# Side-chain changes in a minibinder against a PEP-CTERM protein

The target was a PEP-CTERM protein-sorting domain-containing protein from Erythrobacteraceae.

Target sequence: MPIMLKRYLFLWLSTLALSVVSAIPAQAARILNELEGNNSIRFVVDSQPLGIIVQPDGFVVPDTSVTIDGITGIYDLGFVYEFAAGGLIIDGTIFDLAGPQLYTGTEANPTLLTGRFALGGFLDPDLQFALNVRDLDAVNAVPEPQTWLMLLCGFFFLGAGLRASRSRRLKPSRAL

Starting binder, 65 residues: DPLSEAIAALRSFVKEMGDPEAEAYAARLIDEIEDDDEETEEELLERLLTAFDRLSFRYRLREQR

The two are predicted to dock like this:
């Protein structure tokens, strides 16, 4: 049983490594959210955030660094689906902002949208904001791909080592 | 009467939340609904349900802290 488990795990890991190499998706990117209106609010999240708390009517990105009028704090962010008035909620603040749904996909697997959106206070109609969401990785051509590439190179090097060992024993008939 | 029951449920819910802004919002919404003579009962119930869903989401966020 351990030998079959190790072979199964090895095949699984090899498949995962190949999937990672061959499918560099159009991708989780860091997106900058800038709200300008009654206040100036900024935060960065991944467009496909991990560790979210799924709700029937949206999702929560916990423990997000948010800067409100130059003061940075840690808040939970609620992204709300269109049928519950959309927009987002910054928990622990007055900012319960209705508008369009700011994500696509499902609440379990959301992709946050880029673009320009109008948000208004759900509880307080005097709150009015323009939300601008832009892709930091598109602007800077920067580091998450580089980190990812270093991890991919590590996995690929391990895979290449296994192939090189196999190829030396058999001599390249076709593979390589 | 479904509309009256939904209004009562919303009042009770926002009072239990202990959020003065939510209470004020609910009072304004209820006044708008009670004064409304153009929307159907179904449309008014939908507005109340939307508000209920949003405030429930807000409450769940607060409770997780």
């Amino acid at each position: 049983m351990p030998i079959m488990l190790k072979r199964y795990l090895f095949l699984w890991l090899s498949t995962l490594a190949l999937s990672v190499v061959s499918a560099i998706p159009a991708q989780a990117a860091r997106i900058l959210n800038e709200l300008e209106g009654n206040n100036s609010i900024r935060f960065v999240v991944d467009s496909q955030p991990l560790g979210i708390i799924v709700q029937p009517d949206g999702f929560v990105v916990p423990d997000t660094s948010v800067t409100i009028d130059g003061i940075t704090g840690i808040y939970d962010l609620g992204f709300v689906y269109e049928f519950a008035a959309g927009g987002l909620i910054i928990d622990g603040t007055i900012f319960d902002l209705a508008g369009p749904q700011l994500y696509t996909g499902t609440e379990a697997n959301p992709t946050l949208l880029t673009g320009r959106f109008a948000l208004g206070g759900f509880l307080d109609p005097d709150l009015q904001f323009a939300l601008n969401v832009r892709d930091l990785d598109a602007v800077n051509a920067v580091p998450e791909p580089q980190t990812w590439l270093m991890l991919l190179c590590g996995f690929f090097f391990l895979g290449a080592g296994l192939r090189a060992s196999r190829s030396r024993r058999l001599k390249p008939s076709r593979a390589l | 009467d479904p509309l009256s029951e939904a209004i009562a449920a919303l009042r009770s819910f926002v009072k239990e939340m202990g959020d003065p802004e939510a209470e004020a919002y609910a009072a304004r919404l209820i006044d708008e609904i009670e004064d409304d003579d153009e929307e159907t009962e179904e449309e008014l119930l939908e507005r109340l349900l939307t508000a209920f869903d949003r405030l429930s989401f807000r409450y769940r966020l607060r409770e997780q802290r």

All structures and binding effects here were computed, and would need confirming by experiment.

## Trial 1. Positions 62 and 64

With serine in place of the binder's Arg62 and arginine in place of Gln64, predicted binding improved over the starting design. In helix 3, position 62 still only grazed target Asp91, and position 64 still lay against target Ile53. Binder Glu21 gained a contact with target Leu123, but these small differences did not explain the improvement. This variant became the parent.

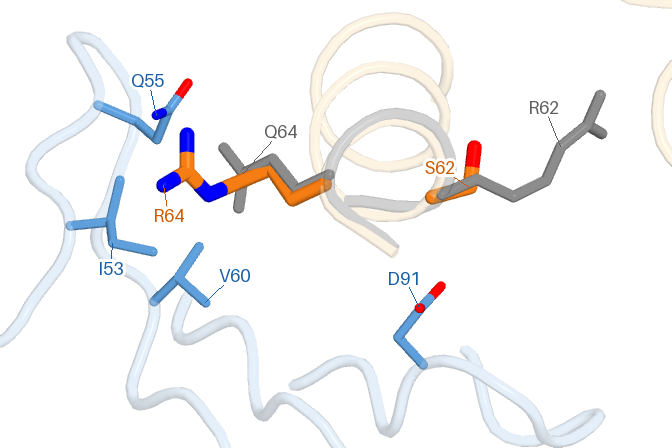
Arginine for Gln64 and serine for Arg62 near target Ile53 and Asp91, with old side chains gray, new ones orange and target residues blue. Only one of the repeated predictions is pictured each time, with dashes for its possible hydrogen bonds; the text goes by what most predictions agree on, which may be fewer bonds.

## Trial 2. Positions 53, 60 and 61

Introducing alanine in place of Asp53, glutamate in place of Arg60 and proline in place of Leu61 brought a steep decline in predicted binding. Position 60 lost its hydrogen bond to target Gln55 and salt bridge to target Asp57. Leu61 had packed against the target's Val60, Ile89 and Asp91, whereas proline reached only Val60 and may have strained helix 3. Ala53 still touched target Ala84.

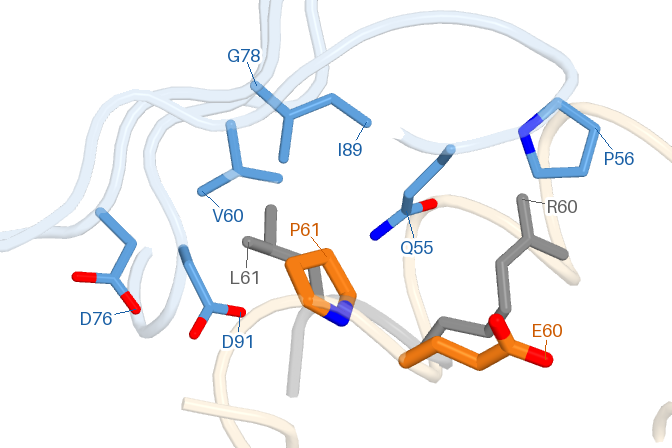
Proline for Leu61 and glutamate for Arg60, with target Gln55, Val60, Ile89 and Asp91.

## Trial 3. Position 61

For the variant with lysine in place of Leu61, computed affinity fell sharply. Lysine formed a salt bridge with target Asp91 and a hydrogen bond to the backbone of target Asp76, but lost target Ile89. The new polar bonds probably could not repay the cost of bringing a charge into a partly hydrophobic site.

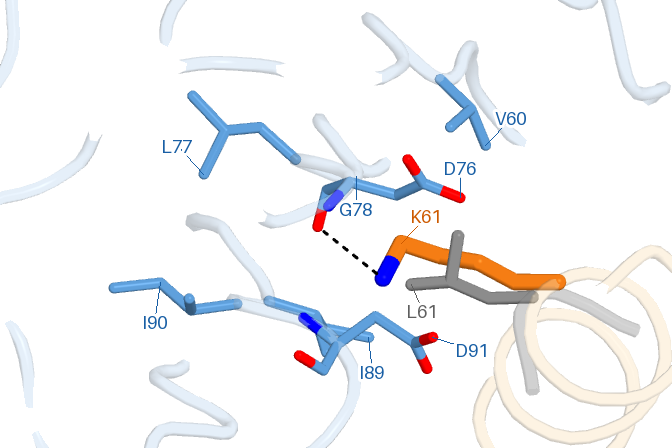
Lysine for Leu61 among target Val60, Asp76, Ile89 and Asp91.

## Trial 4. Positions 54, 62 and 65

With tyrosine in place of Arg54, lysine in place of Ser62 and phenylalanine in place of Arg65, affinity was expected to decrease greatly. No reliable bound structure emerged. In the parent, Arg54 of helix 3 had paired with target Asp96 and hydrogen-bonded to the backbone of target Ala84, Ala85, Gly86 and Leu97. Tyrosine could hardly reproduce that network, although removing Arg65's salt bridge to target Asp91 may also have mattered.

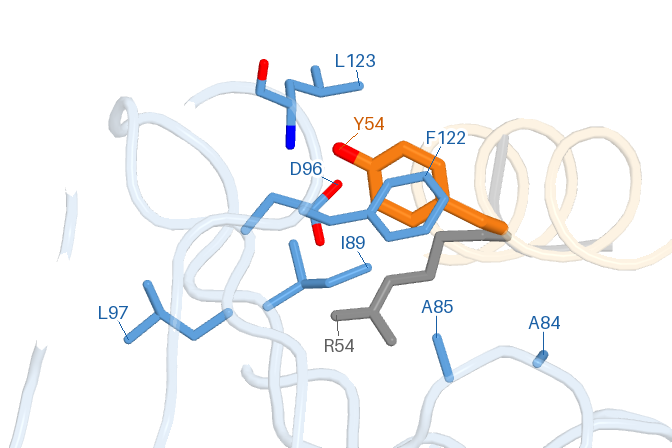
Tyrosine for Arg54, laid onto the parent's pose near target Ala84, Asp96 and Leu97.

## Trial 5. Positions 25, 51 and 61

Valine in place of Tyr25, phenylalanine in place of Ala51 and tyrosine in place of Leu61 weakened predicted binding. From helix 2, Tyr25 had covered target Phe122 and Leu123; the smaller valine reached only Leu123, though Phe51 now touched both. Tyr61 exchanged target Ile89 for a hydrogen bond to target Asp76, and binder Arg28 lost its bond to the Leu123 backbone. The added rings apparently did not compensate.

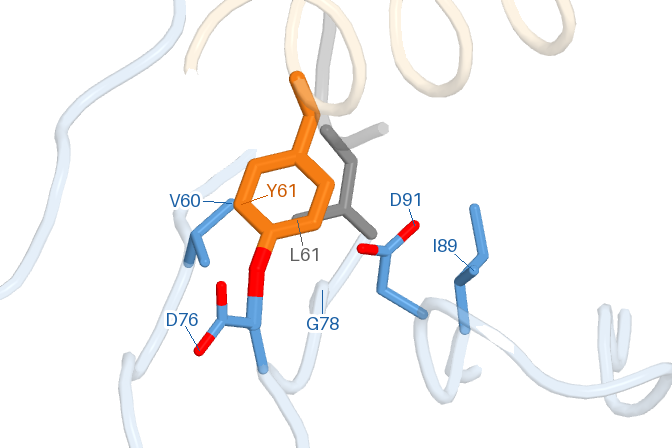
Tyrosine for Leu61 beside target Val60, Asp76, Ile89 and Asp91.

## Trial 6. Position 50

Introducing isoleucine in place of Thr50 gave an improvement in predicted binding. Threonine, in helix 3, had touched target Ala84 and Ala85. Isoleucine touched only Ala84, but its nonpolar surface plausibly suited that methyl group better. Nearby, binder Asp53 gained a hydrogen bond to target Tyr81, despite approaching the like charge of target Asp57. The change was carried forward.

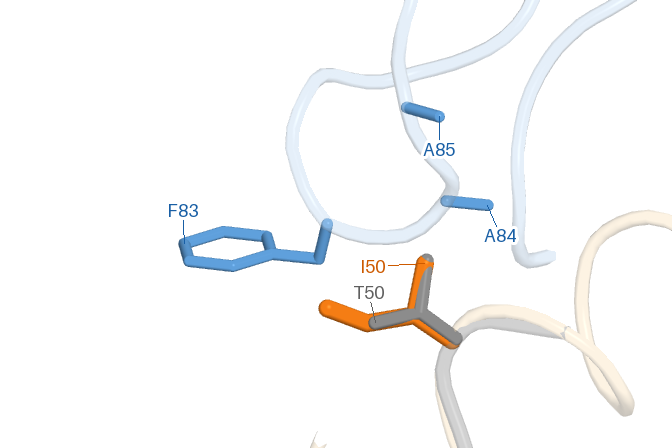
Isoleucine for Thr50 beside target Phe83, Ala84 and Ala85.

## Trial 7. Positions 54 and 61

For the variant with threonine in place of Arg54 and isoleucine in place of Leu61, computed affinity declined steeply. The complex could not be modelled with confidence. Threonine, short and uncharged, seemed unable to replace arginine's bonds to the target backbone and Asp96. Isoleucine's share in the loss was unknown.

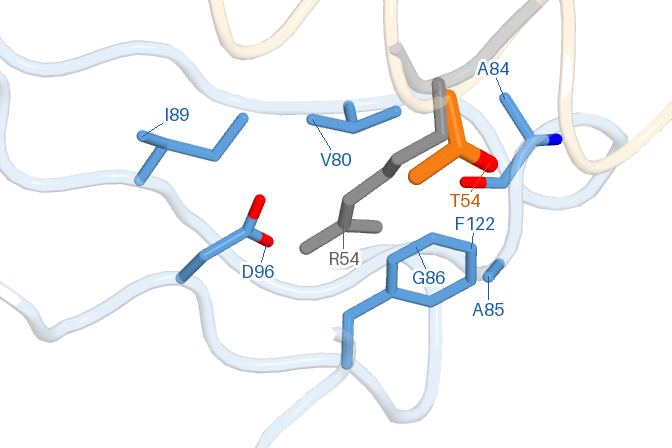
Threonine for Arg54, laid onto the parent's pose near target Ala84, Gly86 and Asp96.

## Trial 8. Position 61

With methionine in place of Leu61, affinity was expected to stay about level. Methionine retained the target's Val60, Ile89 and Asp91 and extended to Asp76, Leu77 and Gly78. A flexible, uncharged chain appeared to fit, but wider contact brought no clear gain, and the parent kept leucine.

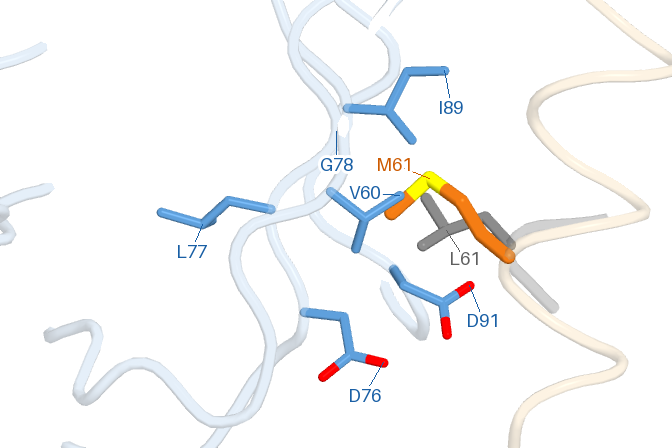
Methionine for Leu61 among target Val60, Leu77, Gly78 and Ile89.

## Trial 9. Positions 25, 53 and 61

With leucine in place of Tyr25, glutamate in place of Asp53 and serine in place of Leu61, predicted binding deteriorated badly. Glu53 preserved the hydrogen bond to target Tyr81. However, Leu25 lost target Phe122, and Ser61 gave up all of leucine's packing for a hydrogen bond to target Gln55. Poorer cover of both hydrophobic patches was a likely cause.

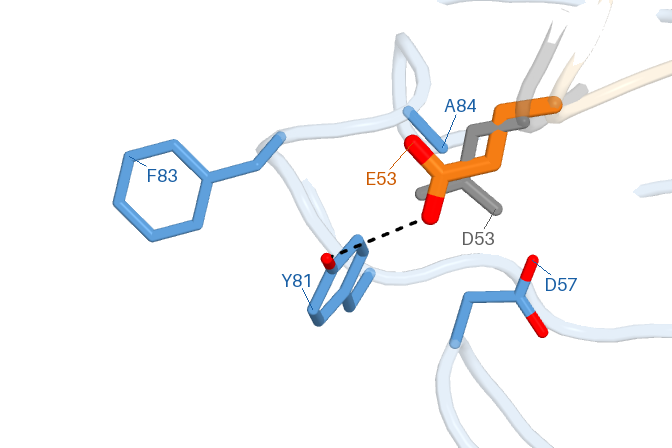
Glutamate for Asp53 near target Asp57, Tyr81 and Ala84.

## Trial 10. Positions 19, 40 and 61

Introducing glutamate in place of Asp19, serine in place of Thr40 and methionine in place of Leu61 raised predicted affinity. Methionine made the same contacts as in trial 8, where alone it had been neutral. Positions 19 and 40 lay in binder loops with no lasting hold on the target, so the contacts left the gain unexplained. All three changes passed into the new parent.

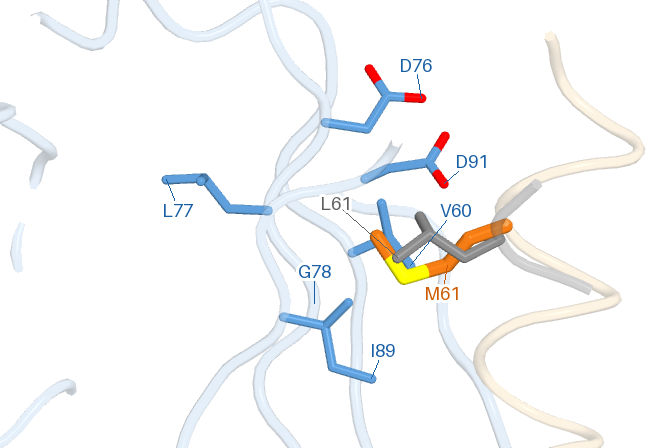
Methionine for Leu61 with target Val60, Asp76, Ile89 and Asp91.

## Trial 11. Positions 21, 25 and 60

For the variant with alanine in place of Glu21, phenylalanine in place of Tyr25 and glutamate in place of Arg60, computed affinity declined. Position 21 had only brushed the target, and Phe25 still covered target Phe122 and Leu123. Glu60 lost the hydrogen bond to target Gln55 and the salt bridge to target Asp57, making charge reversal the leading suspect.

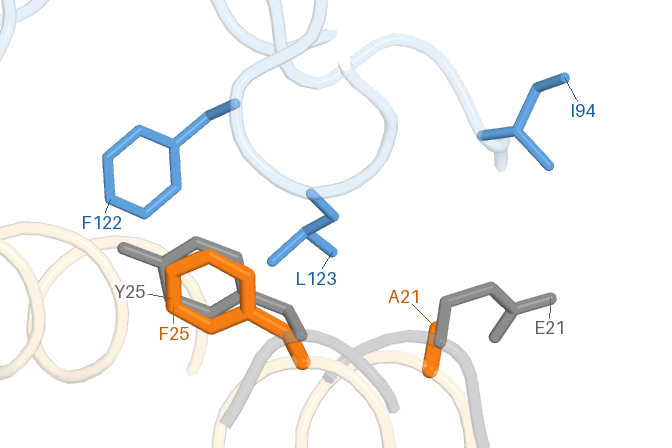
Phenylalanine for Tyr25 and alanine for Glu21 near target Ile94, Phe122 and Leu123.

## Trial 12. Positions 51, 54 and 60

With proline in place of Ala51, lysine in place of Arg54 and tyrosine in place of Arg60, affinity was expected to drop sharply. Lysine kept the salt bridge to target Asp96 but lost the backbone bonds to target Ala84 and Ala85, suggesting that charge alone could not replace arginine's branched hydrogen-bonding group. Tyr60 lost both of its predecessor's polar bonds, and Pro51, though touching target Phe122, may have distorted helix 3.

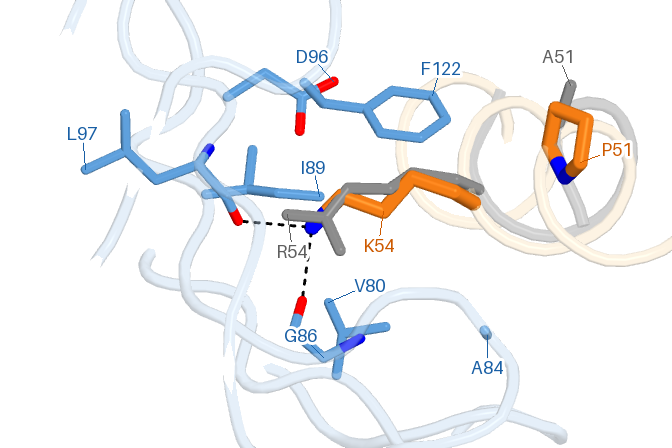
Lysine for Arg54 and proline for Ala51, with target Ala84, Gly86, Asp96 and Phe122.

## Trial 13. Positions 22 and 25

Proline in place of Ala22 and phenylalanine in place of Tyr25 greatly weakened predicted binding. Neither position stayed in steady contact with the target. Since Phe25 had reached target Phe122 and Leu123 in trial 11, proline, which lacks the backbone hydrogen a helix uses, had probably disturbed helix 2.

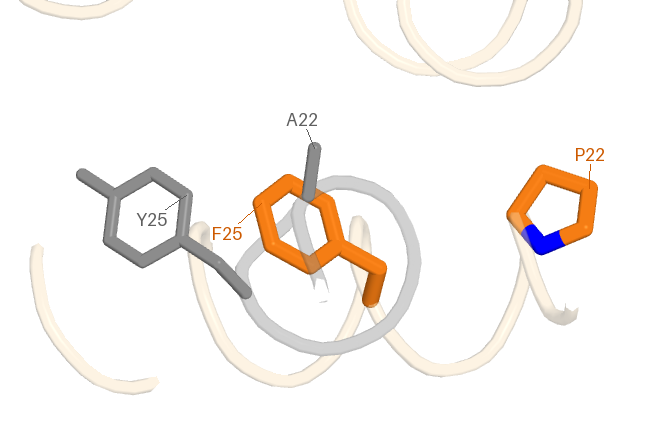
Phenylalanine for Tyr25 and proline for Ala22, with the parent laid onto the new pose and no target residue near enough to draw.

## Trial 14. Positions 25, 28 and 50

Introducing histidine in place of Tyr25, leucine in place of Arg28 and tyrosine in place of Ile50 brought a large decline in predicted binding. His25 retained its target partners, but Leu28 could not reproduce arginine's hydrogen bond to the backbone of target Leu123. The bulky Tyr50 left target Ala84 for Phe83 and Ala85, and binder Asp53 lost target Tyr81. No single change could be blamed.

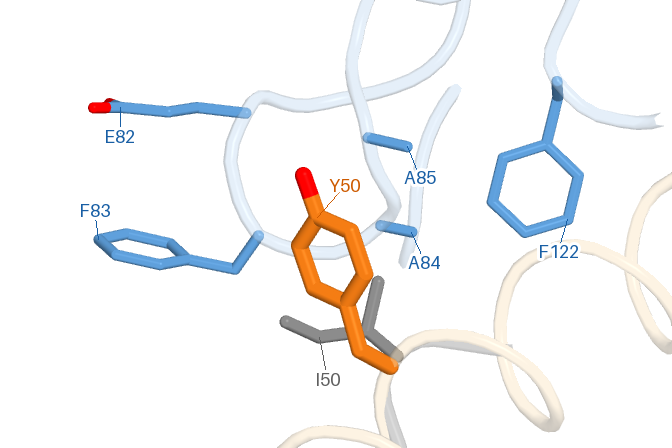
Tyrosine for Ile50 near target Phe83, Ala84 and Ala85.

## Trial 15. Positions 21, 54 and 64

For the variant with lysine in place of Glu21, threonine in place of Arg54 and tyrosine in place of Arg64, computed affinity fell steeply. As in trial 7, which shared Thr54, no dependable binding mode appeared. The change at 64 also removed an arginine that, in this parent, formed salt bridges with target Asp63 and Asp76.

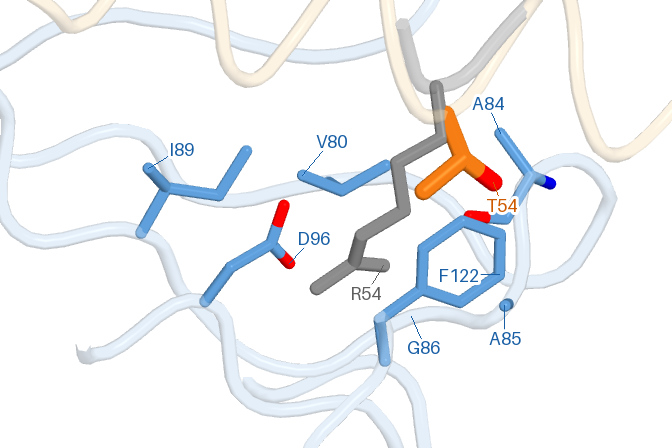
Threonine for Arg54, laid onto the parent's pose beside target Val80, Ala84 and Asp96.

## Trial 16. Positions 53 and 65

With tyrosine in place of Asp53 and histidine in place of Arg65, affinity was expected to decrease. Tyrosine removed the like-charge pairing with target Asp57, but lost the hydrogen bond to target Tyr81 and merely skimmed the surface. At the binder's tail, His65 traded a salt bridge with target Asp91 for a hydrogen bond to target Asp76. The lost bonds seemingly outweighed any relief from repulsion.

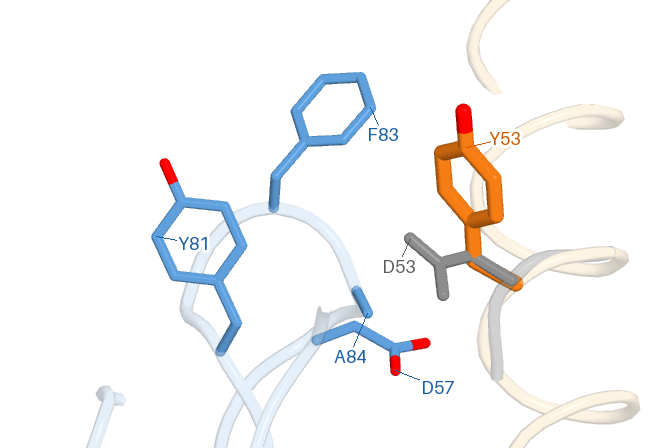
Tyrosine for Asp53 near target Asp57, Tyr81, Phe83 and Ala84.

## Trial 17. Positions 21 and 25

With alanine in place of Glu21 and phenylalanine in place of Tyr25, predicted binding held steady, and the parent was retained. Phenylalanine covered target Phe122 and Leu123 as tyrosine had, suggesting that the hydroxyl was dispensable. Trial 11 differed only by Glu60, which tied its decline to that change.

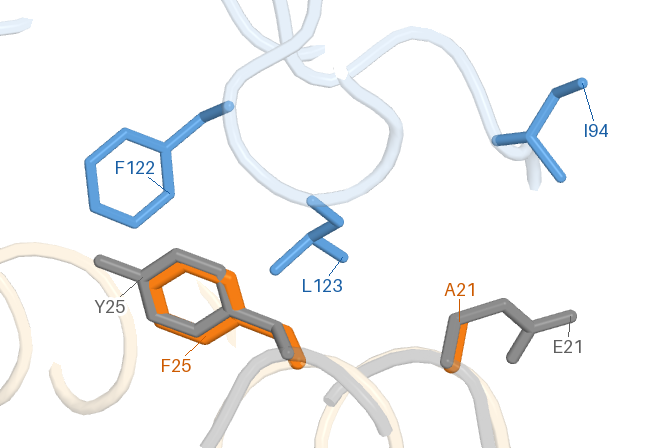
Phenylalanine for Tyr25 and alanine for Glu21, with target Ile94, Phe122 and Leu123.

## The final design

The best design came from trial 10 and carried Glu19, Ser40, Ile50, Met61, Ser62 and Arg64. It had a confidently modelled interface and was predicted to bind far better than the starting design.

Final sequence: DPLSEAIAALRSFVKEMGEPEAEAYAARLIDEIEDDDEESEEELLERLLIAFDRLSFRYRMSERR

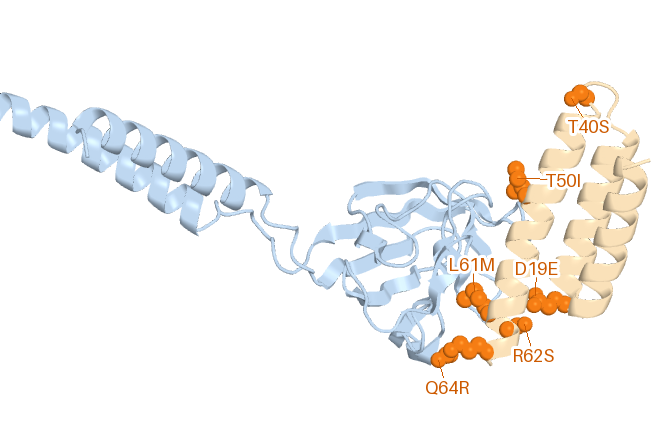
The final complex, with the target pale blue, the binder pale orange and side chains differing from the start as orange spheres.

## What the predictions favored

Helix 3 carried most of the interface. The predictions favored arginine at binder position 54, bonded to target Asp96 and the surrounding backbone; every variant without it fared far worse, though each had other changes. They also favored arginine at 60, facing target Gln55 and Asp57. Arginines at 58, 64 and 65 met further target aspartates, and Asp53 bonded to target Tyr81, but none was tested alone.

Among nonpolar contacts, the models favored isoleucine at 50 against target Ala84 and leucine or methionine at 61 against target Val60 and Ile89. Binder Phe57, never varied, lay across the target strands at Val60 and Val80. On helix 2, tyrosine or phenylalanine at 25 suited target Phe122 and Leu123, with Arg28 bonding to the Leu123 backbone.

The predictions argued against lysine at 61, glutamate at 60 and, less directly, small or polar residues at 61 and proline within either contacting helix.